Q: What are the two sequences?

A: The target is an XRE family transcriptional regulator from Cyanophyceae, possibly a single domain: MLTAEEFRFARAIDLERLTGIDASCFAAWSKTRQISERNLEAIATALSMTKGEVLRGFELRRQDTQLATQVSSRLKELTAS

The starting binder is an antibody Fv, each chain numbered sequentially: VH: EVQLQQSGPVLVKPGASVKISCKASGYSSIGSIIHWVRQSNGKSLEWIGRINLGTDITSYKHNFKDKASLTVDKSSSTAYMELHSLTSEDSAVYYCARLDFDYWGQGTTLTVSS VL: QAVVTQESALTTSPGETVTLTCRSSTGAITDDYYVNWVQEKPDHLFTGLIAGTNNRLPGVPARFSGSLIGDKAALTITGAQTEDEAIYFCALQRRLLVVFGGGTKLTVL

Computed backbone of the complex, before any changes:
């Protein structure tokens, strides 16, 4: 049974291997793309998680992605000046 | 502990279809995936596709998309591969294998002969 | 449509260290690949050795190790034994597809 925190840090290639869903989908769902109920249920089933835990996991991954993007932009600003 | 038991050998004529079974036991609740692989000429291995036993989600190697159909009977934990429009080039030993290729079925010999 | 290339055959002696390699036609094998190593012994006896590049599967002898070396994946047998005479396949997993190498016949004399 995988927790939302473990899901947060799982590599996309491991999620792909375990779920049968392309790693690029996990990347997109961890950014801005909304996940369908069908895919949410498939991920929950494949990983023995609840749908709520999967949603929480994606929320955590999205926050991490957002922060990484903000830091990258900030570094570009610093090196341009 | 983990066991993959396959159905017995098959002899058919060109043009036929066959269905090969792989009964899984002793697997965990996560990563319940079965790969299908064939071995021709006693050496080379060809990956055909995979199926998740819990979700029915499949993926196939492109050249097998029209040759193979993967299904599962979840109540019996049995994966099935149906092979279509058989030719002599499909004669091989067909294996099922678990997620990380750690455990393999005993193989099913398919002979397509006129 | 990657081609995965392995040495056709290698010969070693008991006690020696031997390294088998696995190369992808599409470029370097990096940590975004899931790499497996499988052993085939006579009468089509297949067993898994290594998963995820370097993770030894349960029950596999410690003399087997996996790694990335340069652009390739590698299986190293440290202190080869006569029972290690077999055919060894690598399998590369990426984007829901698996590609097997052609296999390396290891002879232990």
């Amino acid at each position: 049974m995988l927790t939302a925190e473990e899901f947060r840090f799982a590599r996309a290639i491991d999620l792909e291997r375990l779920t049968g869903i392309d790693a690029s989908c996990f990347a997109a769902w961890s950014k801005t793309r909304q996940i369908s109920e069908r895919n949410l249920e498939a991920i929950a089933t494949a990983l023995s998680m609840t749908k709520g835990e999967v949603l929480r996991g994606f929320e955590l991954r999205r926050q991490d992605t957002q922060l990484a993007t903000q830091v990258s932009s900030r570094l570009k600003e610093l090196t341009a000046s | 502990e983990v066991q993959l038991q396959q159905s017995g050998p098959v002899l058919v004529k060109p043009g036929a279809s066959v269905k090969i079974s792989c009964k899984a036991s002793g697997y965990s609740s996560i990563g319940s995936i079965i790969h299908w692989v064939r071995q021709s000429n006693g050496k080379s291995l060809e990956w055909i596709g995979r199926i998740n036993l819990g979700t029915d989600i499949t993926s196939y190697k492109h050249n097998f998309k029209d040759k193979a159909s993967l299904t599962v009977d979840k109540s019996s934990s049995t994966a099935y591969m149906e092979l279509h429009s058989l030719t002599s080039e499909d004669s091989a030993v067909y294996y099922c294998a678990r997620l990380d290729f750690d455990y393999w079925g005993q193989g099913t010999t398919l002979t397509v002969s006129s | 449509q990657a081609v995965v290339t392995q040495e056709s055959a290698l010969t070693t002696s008991p006690g020696e260290t031997v390294t088998l390699t696995c190369r992808s036609s599409t470029g370097a094998i990096t940590d975004d690949y899931y790499v497996n190593w499988v052993q085939e012994k006579p009468d089509h006896l297949f067993t898994g050795l290594i998963a995820g590049t370097n993770n030894r599967l349960p029950g596999v002898p410690a003399r087997f190790s996996g790694s990335l070396i340069g652009d390739k994946a590698a299986l190293t047998i440290t202190g080869a034994q006569t029972e290690d005479e077999a055919i060894y396949f690598c399998a590369l997993q990426r984007r829901l597809l698996v590609v097997f190498g052609g296999g390396t016949k290891l002879t232990v004399l």

Q: Where is the site?

A: It spans target residues R11 to D22 and A42 to S48, in both helices and loops. Target R17 forms a salt bridge with heavy D100, hydrogen bonds with heavy R50 and light Y34, and packs against heavy L99. All structures are computed, and each edit's effect is inferred from the modelled interface rather than measured.

Q: What does L to V at light position 96 do?

A: It underperforms in silico. In CDR-L3, leucine packs against target E16, G20, I21 and D22. Valine keeps the backbone hydrogen bond to target E16 but loses D22, probably because it is shorter.

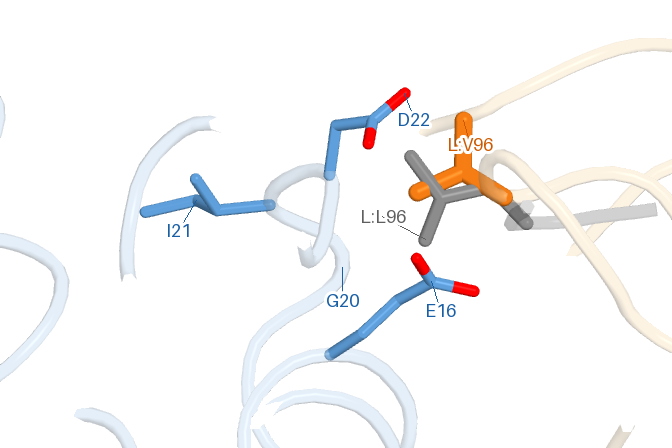
Light L to V at position 96 near target E16, G20, I21 and D22, with the old side chain gray, the new orange and target residues blue. In every panel, a dashed line is a polar contact in that particular model; the discussion ignores those that don't recur across predictions.

Q: What about I to T at heavy position 57, Y to I at light 34 and R to F at light 95?

A: The calculation strongly disfavors them, and no reliable pose emerges. The original residues contact target G20, R17 and E16, respectively. Losing tyrosine's hydrogen bond may matter, but no edit is isolated.

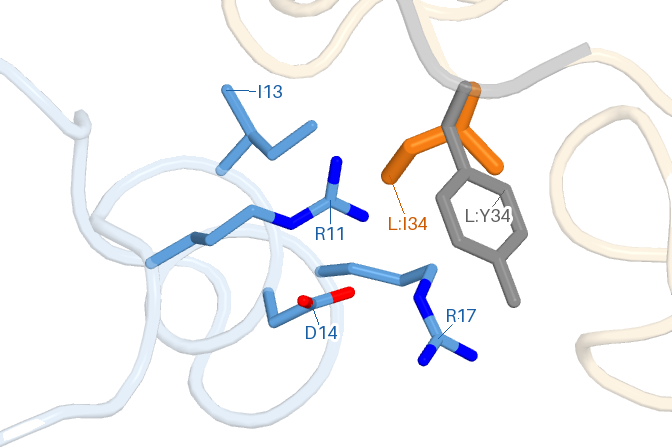
Light Y to I at position 34, overlaid on the earlier pose near target R11, I13, D14 and R17.

Q: And I to F at heavy position 33, R to S at light 95 and L to I at light 96?

A: This candidate underperforms badly in silico. Heavy I33 packs on target L18, and both light residues hydrogen bond through their backbones to target E16. Bulkier or differently branched side chains may fit poorly, though the new placement is too uncertain to tell.

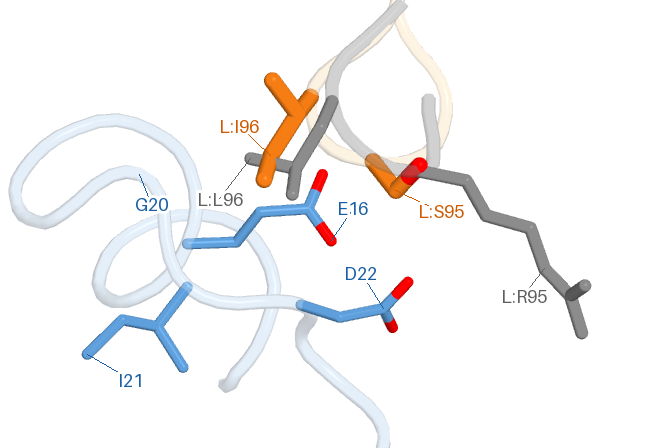
Light R to S at position 95 and L to I at 96, overlaid on the earlier pose near target E16 and G20 to D22.

Q: How about N to H at heavy position 52, T to I at heavy 55 and D to G at light 32?

A: The calculation favors them, and all three enter the current lead. In CDR-H2, heavy 52 trades a hydrogen bond to the target L18 backbone for packing on target T19 and A46. Heavy 55 keeps target A42 and T45 but loses A46. Light 32 still only grazes target I13, and heavy R50 loses its hydrogen bond. Added nonpolar packing may outweigh the losses, but the credit cannot be divided.

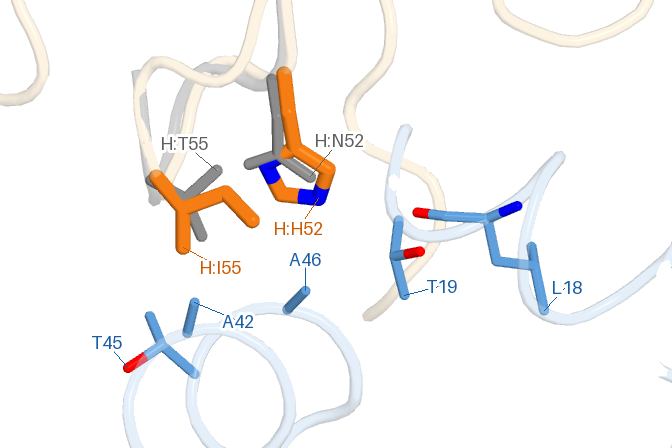
Heavy N to H at position 52 and T to I at 55, with target L18, T19, A42, T45 and A46.

Q: What follows from I to Q at heavy position 55, D to E at heavy 100 and L to Y at light 96?

A: They are heavily disfavored by the calculation, leaving no dependable pose. Together they make a packing residue polar, lengthen a salt-bridge partner of target R17 and add bulk beside target G20. Any could be responsible.

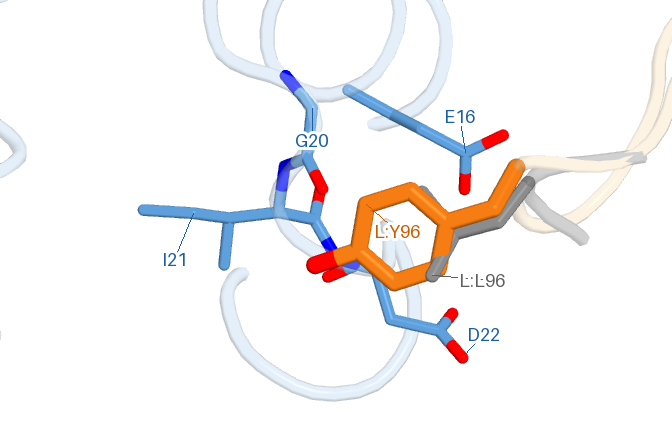
Light L to Y at position 96, overlaid on the earlier pose near target E16 and G20 to D22.

Q: What does Q to E at light position 93 do?

A: It outperforms in silico and joins the current lead. This CDR-L3 glutamine has no stable target contact, whereas the similarly sized glutamate packs on target R17 and forms a salt bridge with it. Heavy R50 and L99 also gain hydrogen bonds to that arginine. Charge pairing appears to outweigh the loss of backbone bonds from light 95 and 96 to target E16, and of light L96's packing on target I21.

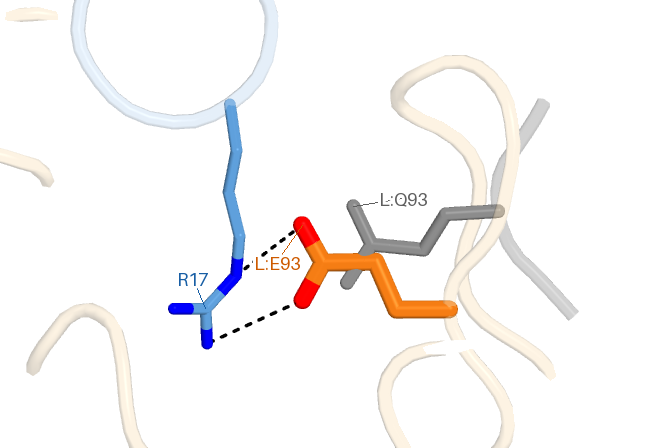
Light Q to E at position 93 beside target R17.

Q: And R to G at heavy position 50, R to K at light 95 and L to A at light 96?

A: They underperform by a wide margin in silico, with no trustworthy pose. Glycine removes the side chain bonded to the target R17 backbone, and alanine trims one that packs on target E16 and G20. Those losses are plausible causes, since light R95 only brushes the target.

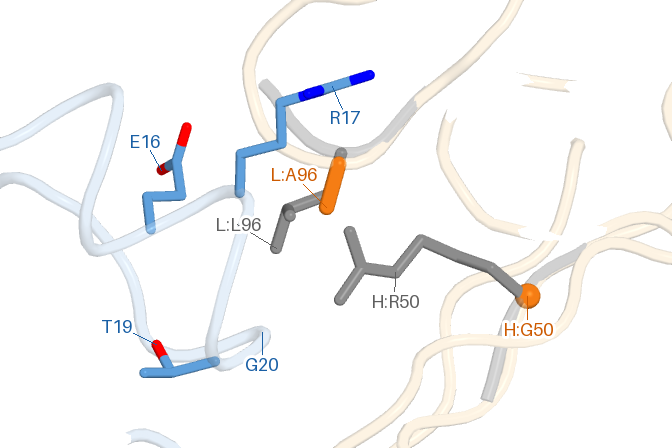
Heavy R to G at position 50 and light L to A at 96, overlaid on the earlier pose near target E16, R17, T19 and G20.

Q: What about H to Y at heavy position 52 alone?

A: The calculation strongly disfavors it. In the current lead, histidine hydrogen bonds to the target L18 backbone and packs on target T19 and A46. Tyrosine yields no convincing pose, suggesting that its larger ring cannot reproduce this fit.

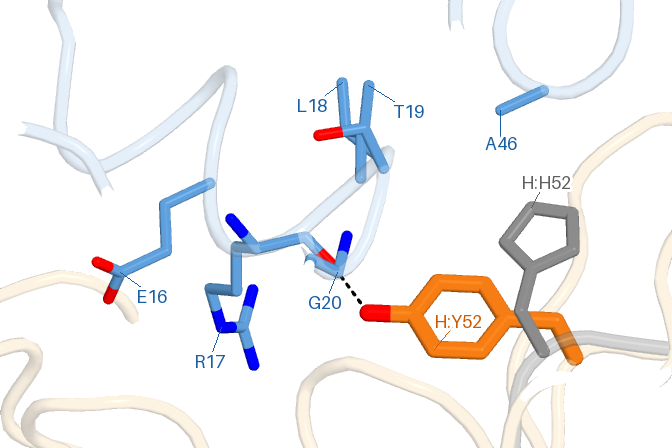
Heavy H to Y at position 52 near target E16 to G20 and A46.

Q: How does Y to D at light position 34 fare?

A: It underperforms in silico. In CDR-L1, tyrosine now hydrogen bonds to target D14 and packs on target R17. Aspartate adds a salt bridge to that arginine but puts negative charge beside target D14. Repulsion and the lost hydrogen bond probably outweigh this and the contacts gained elsewhere.

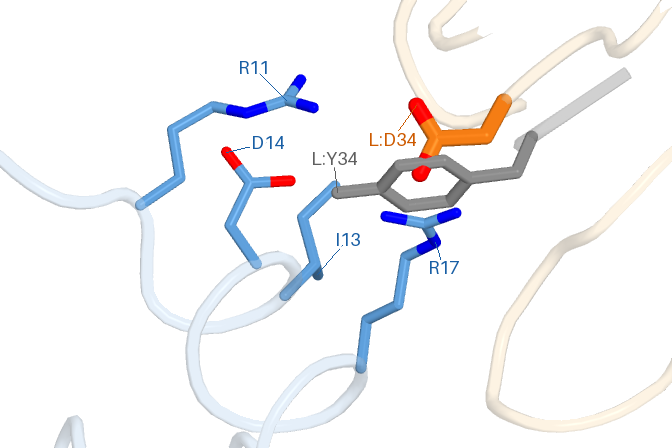
Light Y to D at position 34 with target R11, I13, D14 and R17.

Q: What about I to V at heavy positions 33 and 55, with D to L at heavy 100?

A: The candidate is sharply disfavored by the calculation, and its placement is uncertain. The valines shorten side chains near target L18 and A42. Leucine cannot keep the CDR-H3 salt bridge to target R17, a likely but unproven cause.

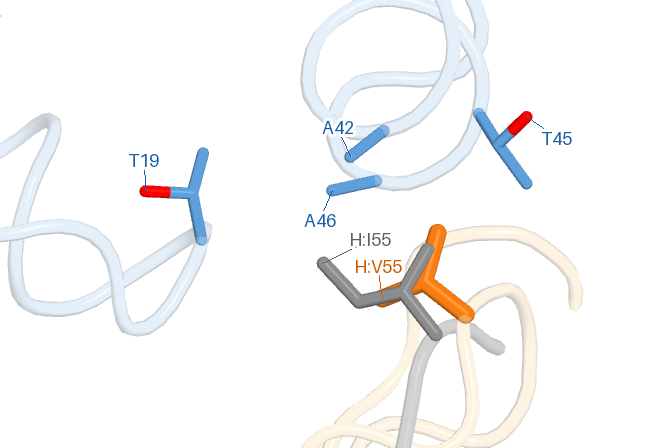
Heavy I to V at position 55 near target T19, A42, T45 and A46.

Q: And S to A at heavy position 29, I to K at heavy 30 and D to E at light 31?

A: They come out about level in silico, so the current lead stays. Heavy 29 loses a hydrogen bond to target S48, and heavy 30 gives up packing on target L47, merely skimming target T45. Light 31 keeps its backbone bond to target R11. Gains elsewhere, including heavy I33 packing on target L18, may compensate.

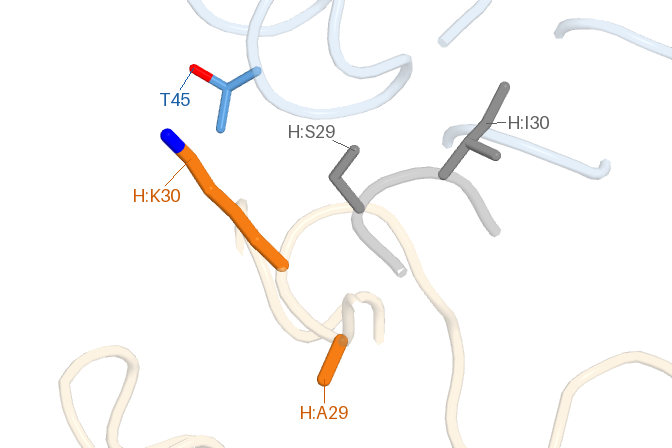
Heavy S to A at position 29 and I to K at 30 near target T45, with the old binder overlaid on the new pose.

Q: What happens with I to L at heavy position 55, I to N at heavy 57 and L to I at heavy 99?

A: The calculation shows no real preference, and the current lead stands. The swaps at heavy 55 and 99 preserve nonpolar character and existing contacts. Heavy N57 keeps target G20 and exchanges packing on target I21 for a hydrogen bond to the target T19 backbone, apparently an even trade.

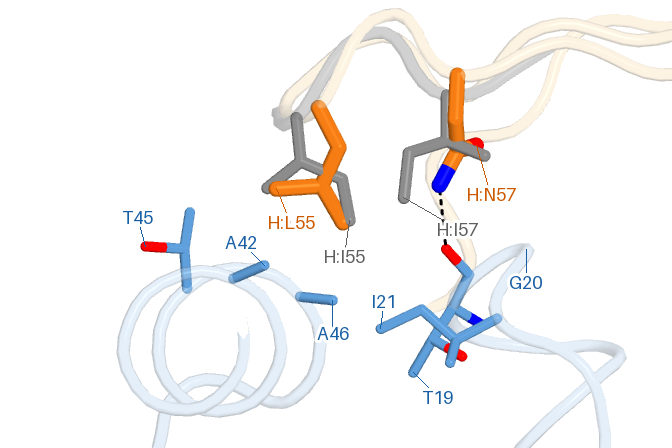
Heavy I to L at position 55 and I to N at 57, with target T19 to I21, A42, T45 and A46.

Q: How about I to V at heavy position 33, H to Y at heavy 52 and R to S at light 94?

A: This set falls far behind in silico, without a credible pose. Heavy I33 and light R94 have little or no target contact. Tyrosine at heavy 52 has a similar effect alone, so it probably suffices here.

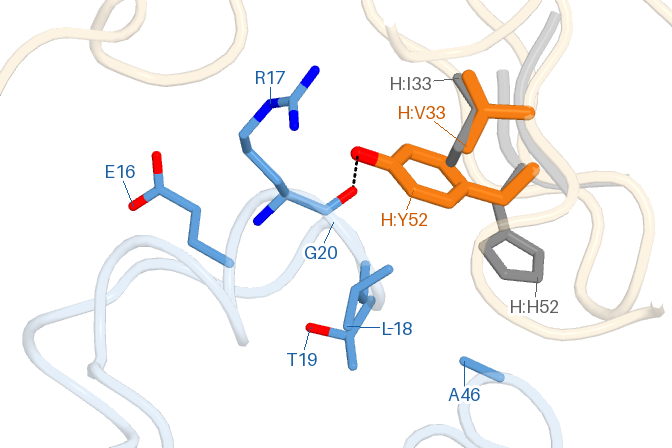
Heavy I to V at position 33 and H to Y at 52 near target E16 to G20 and A46.

Q: And I to V at heavy positions 33 and 34, with G to L at heavy 54?

A: The calculation favors this candidate, which becomes the current lead. Heavy 33 still only grazes target R17 and L18, and heavy 34 makes no lasting contact. In CDR-H2, leucine packs on target T45, which glycine hardly reaches. That added nonpolar surface is the likeliest explanation, though it is not isolated.

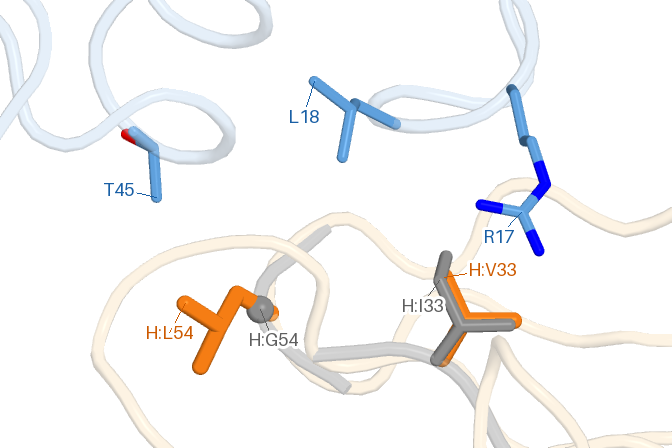
Heavy I to V at position 33 and G to L at 54, with target R17, L18 and T45.

Q: What about I to Q at heavy position 57, G to T at light 32 and L to Y at light 96?

A: They underperform severely in silico, and the pose is unreliable. Heavy I57 packs on target G20 and I21, light G32 skims target I13, and light L96 packs on target E16 and G20. Tyrosine at light 96 may again cause crowding, but it never appears alone.

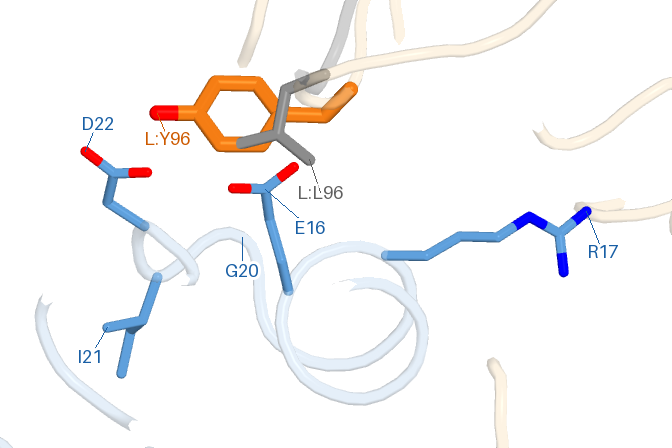
Light L to Y at position 96 near target E16, R17 and G20 to D22.

Q: Which design is best overall?

A: The current lead, which far outperforms the start in silico and has a confidently predicted interface. It carries heavy V33, V34, H52, L54 and I55, and light G32 and E93: VH: EVQLQQSGPVLVKPGASVKISCKASGYSSIGSVVHWVRQSNGKSLEWIGRIHLLIDITSYKHNFKDKASLTVDKSSSTAYMELHSLTSEDSAVYYCARLDFDYWGQGTTLTVSS VL: QAVVTQESALTTSPGETVTLTCRSSTGAITDGYYVNWVQEKPDHLFTGLIAGTNNRLPGVPARFSGSLIGDKAALTITGAQTEDEAIYFCALERRLLVVFGGGTKLTVL

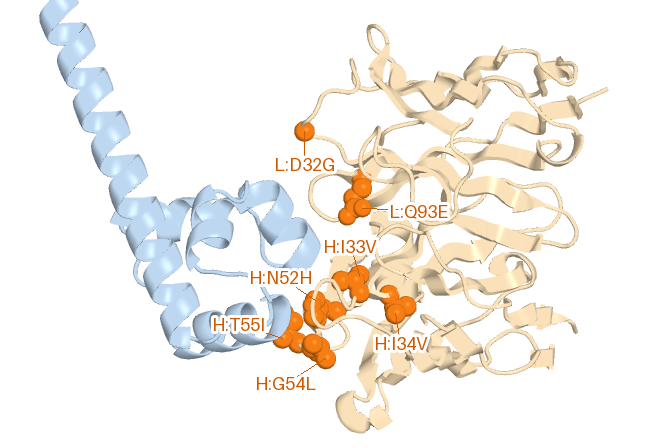
The final complex, with the target pale blue, the binder pale orange and side chains differing from the start as orange spheres.

Q: What does this target want from a binder?

A: The predictions favor surrounding target R17 with acidic partners at heavy 100 and light 93, nonpolar packing at heavy 99 and a hydrogen bond from heavy R50. Light 34 suits tyrosine, which also hydrogen bonds to target D14. Favored designs have histidine at heavy 52 against target L18, T19 and A46, and aliphatic side chains at heavy 54 and 55 against the helix bearing target A42 and T45. Heavy 30 and 57 appear more tolerant.

The predictions argue against tyrosine at heavy 52, an acid at light 34 and replacing light L96 beside target E16 and G20, although only valine is tested there alone.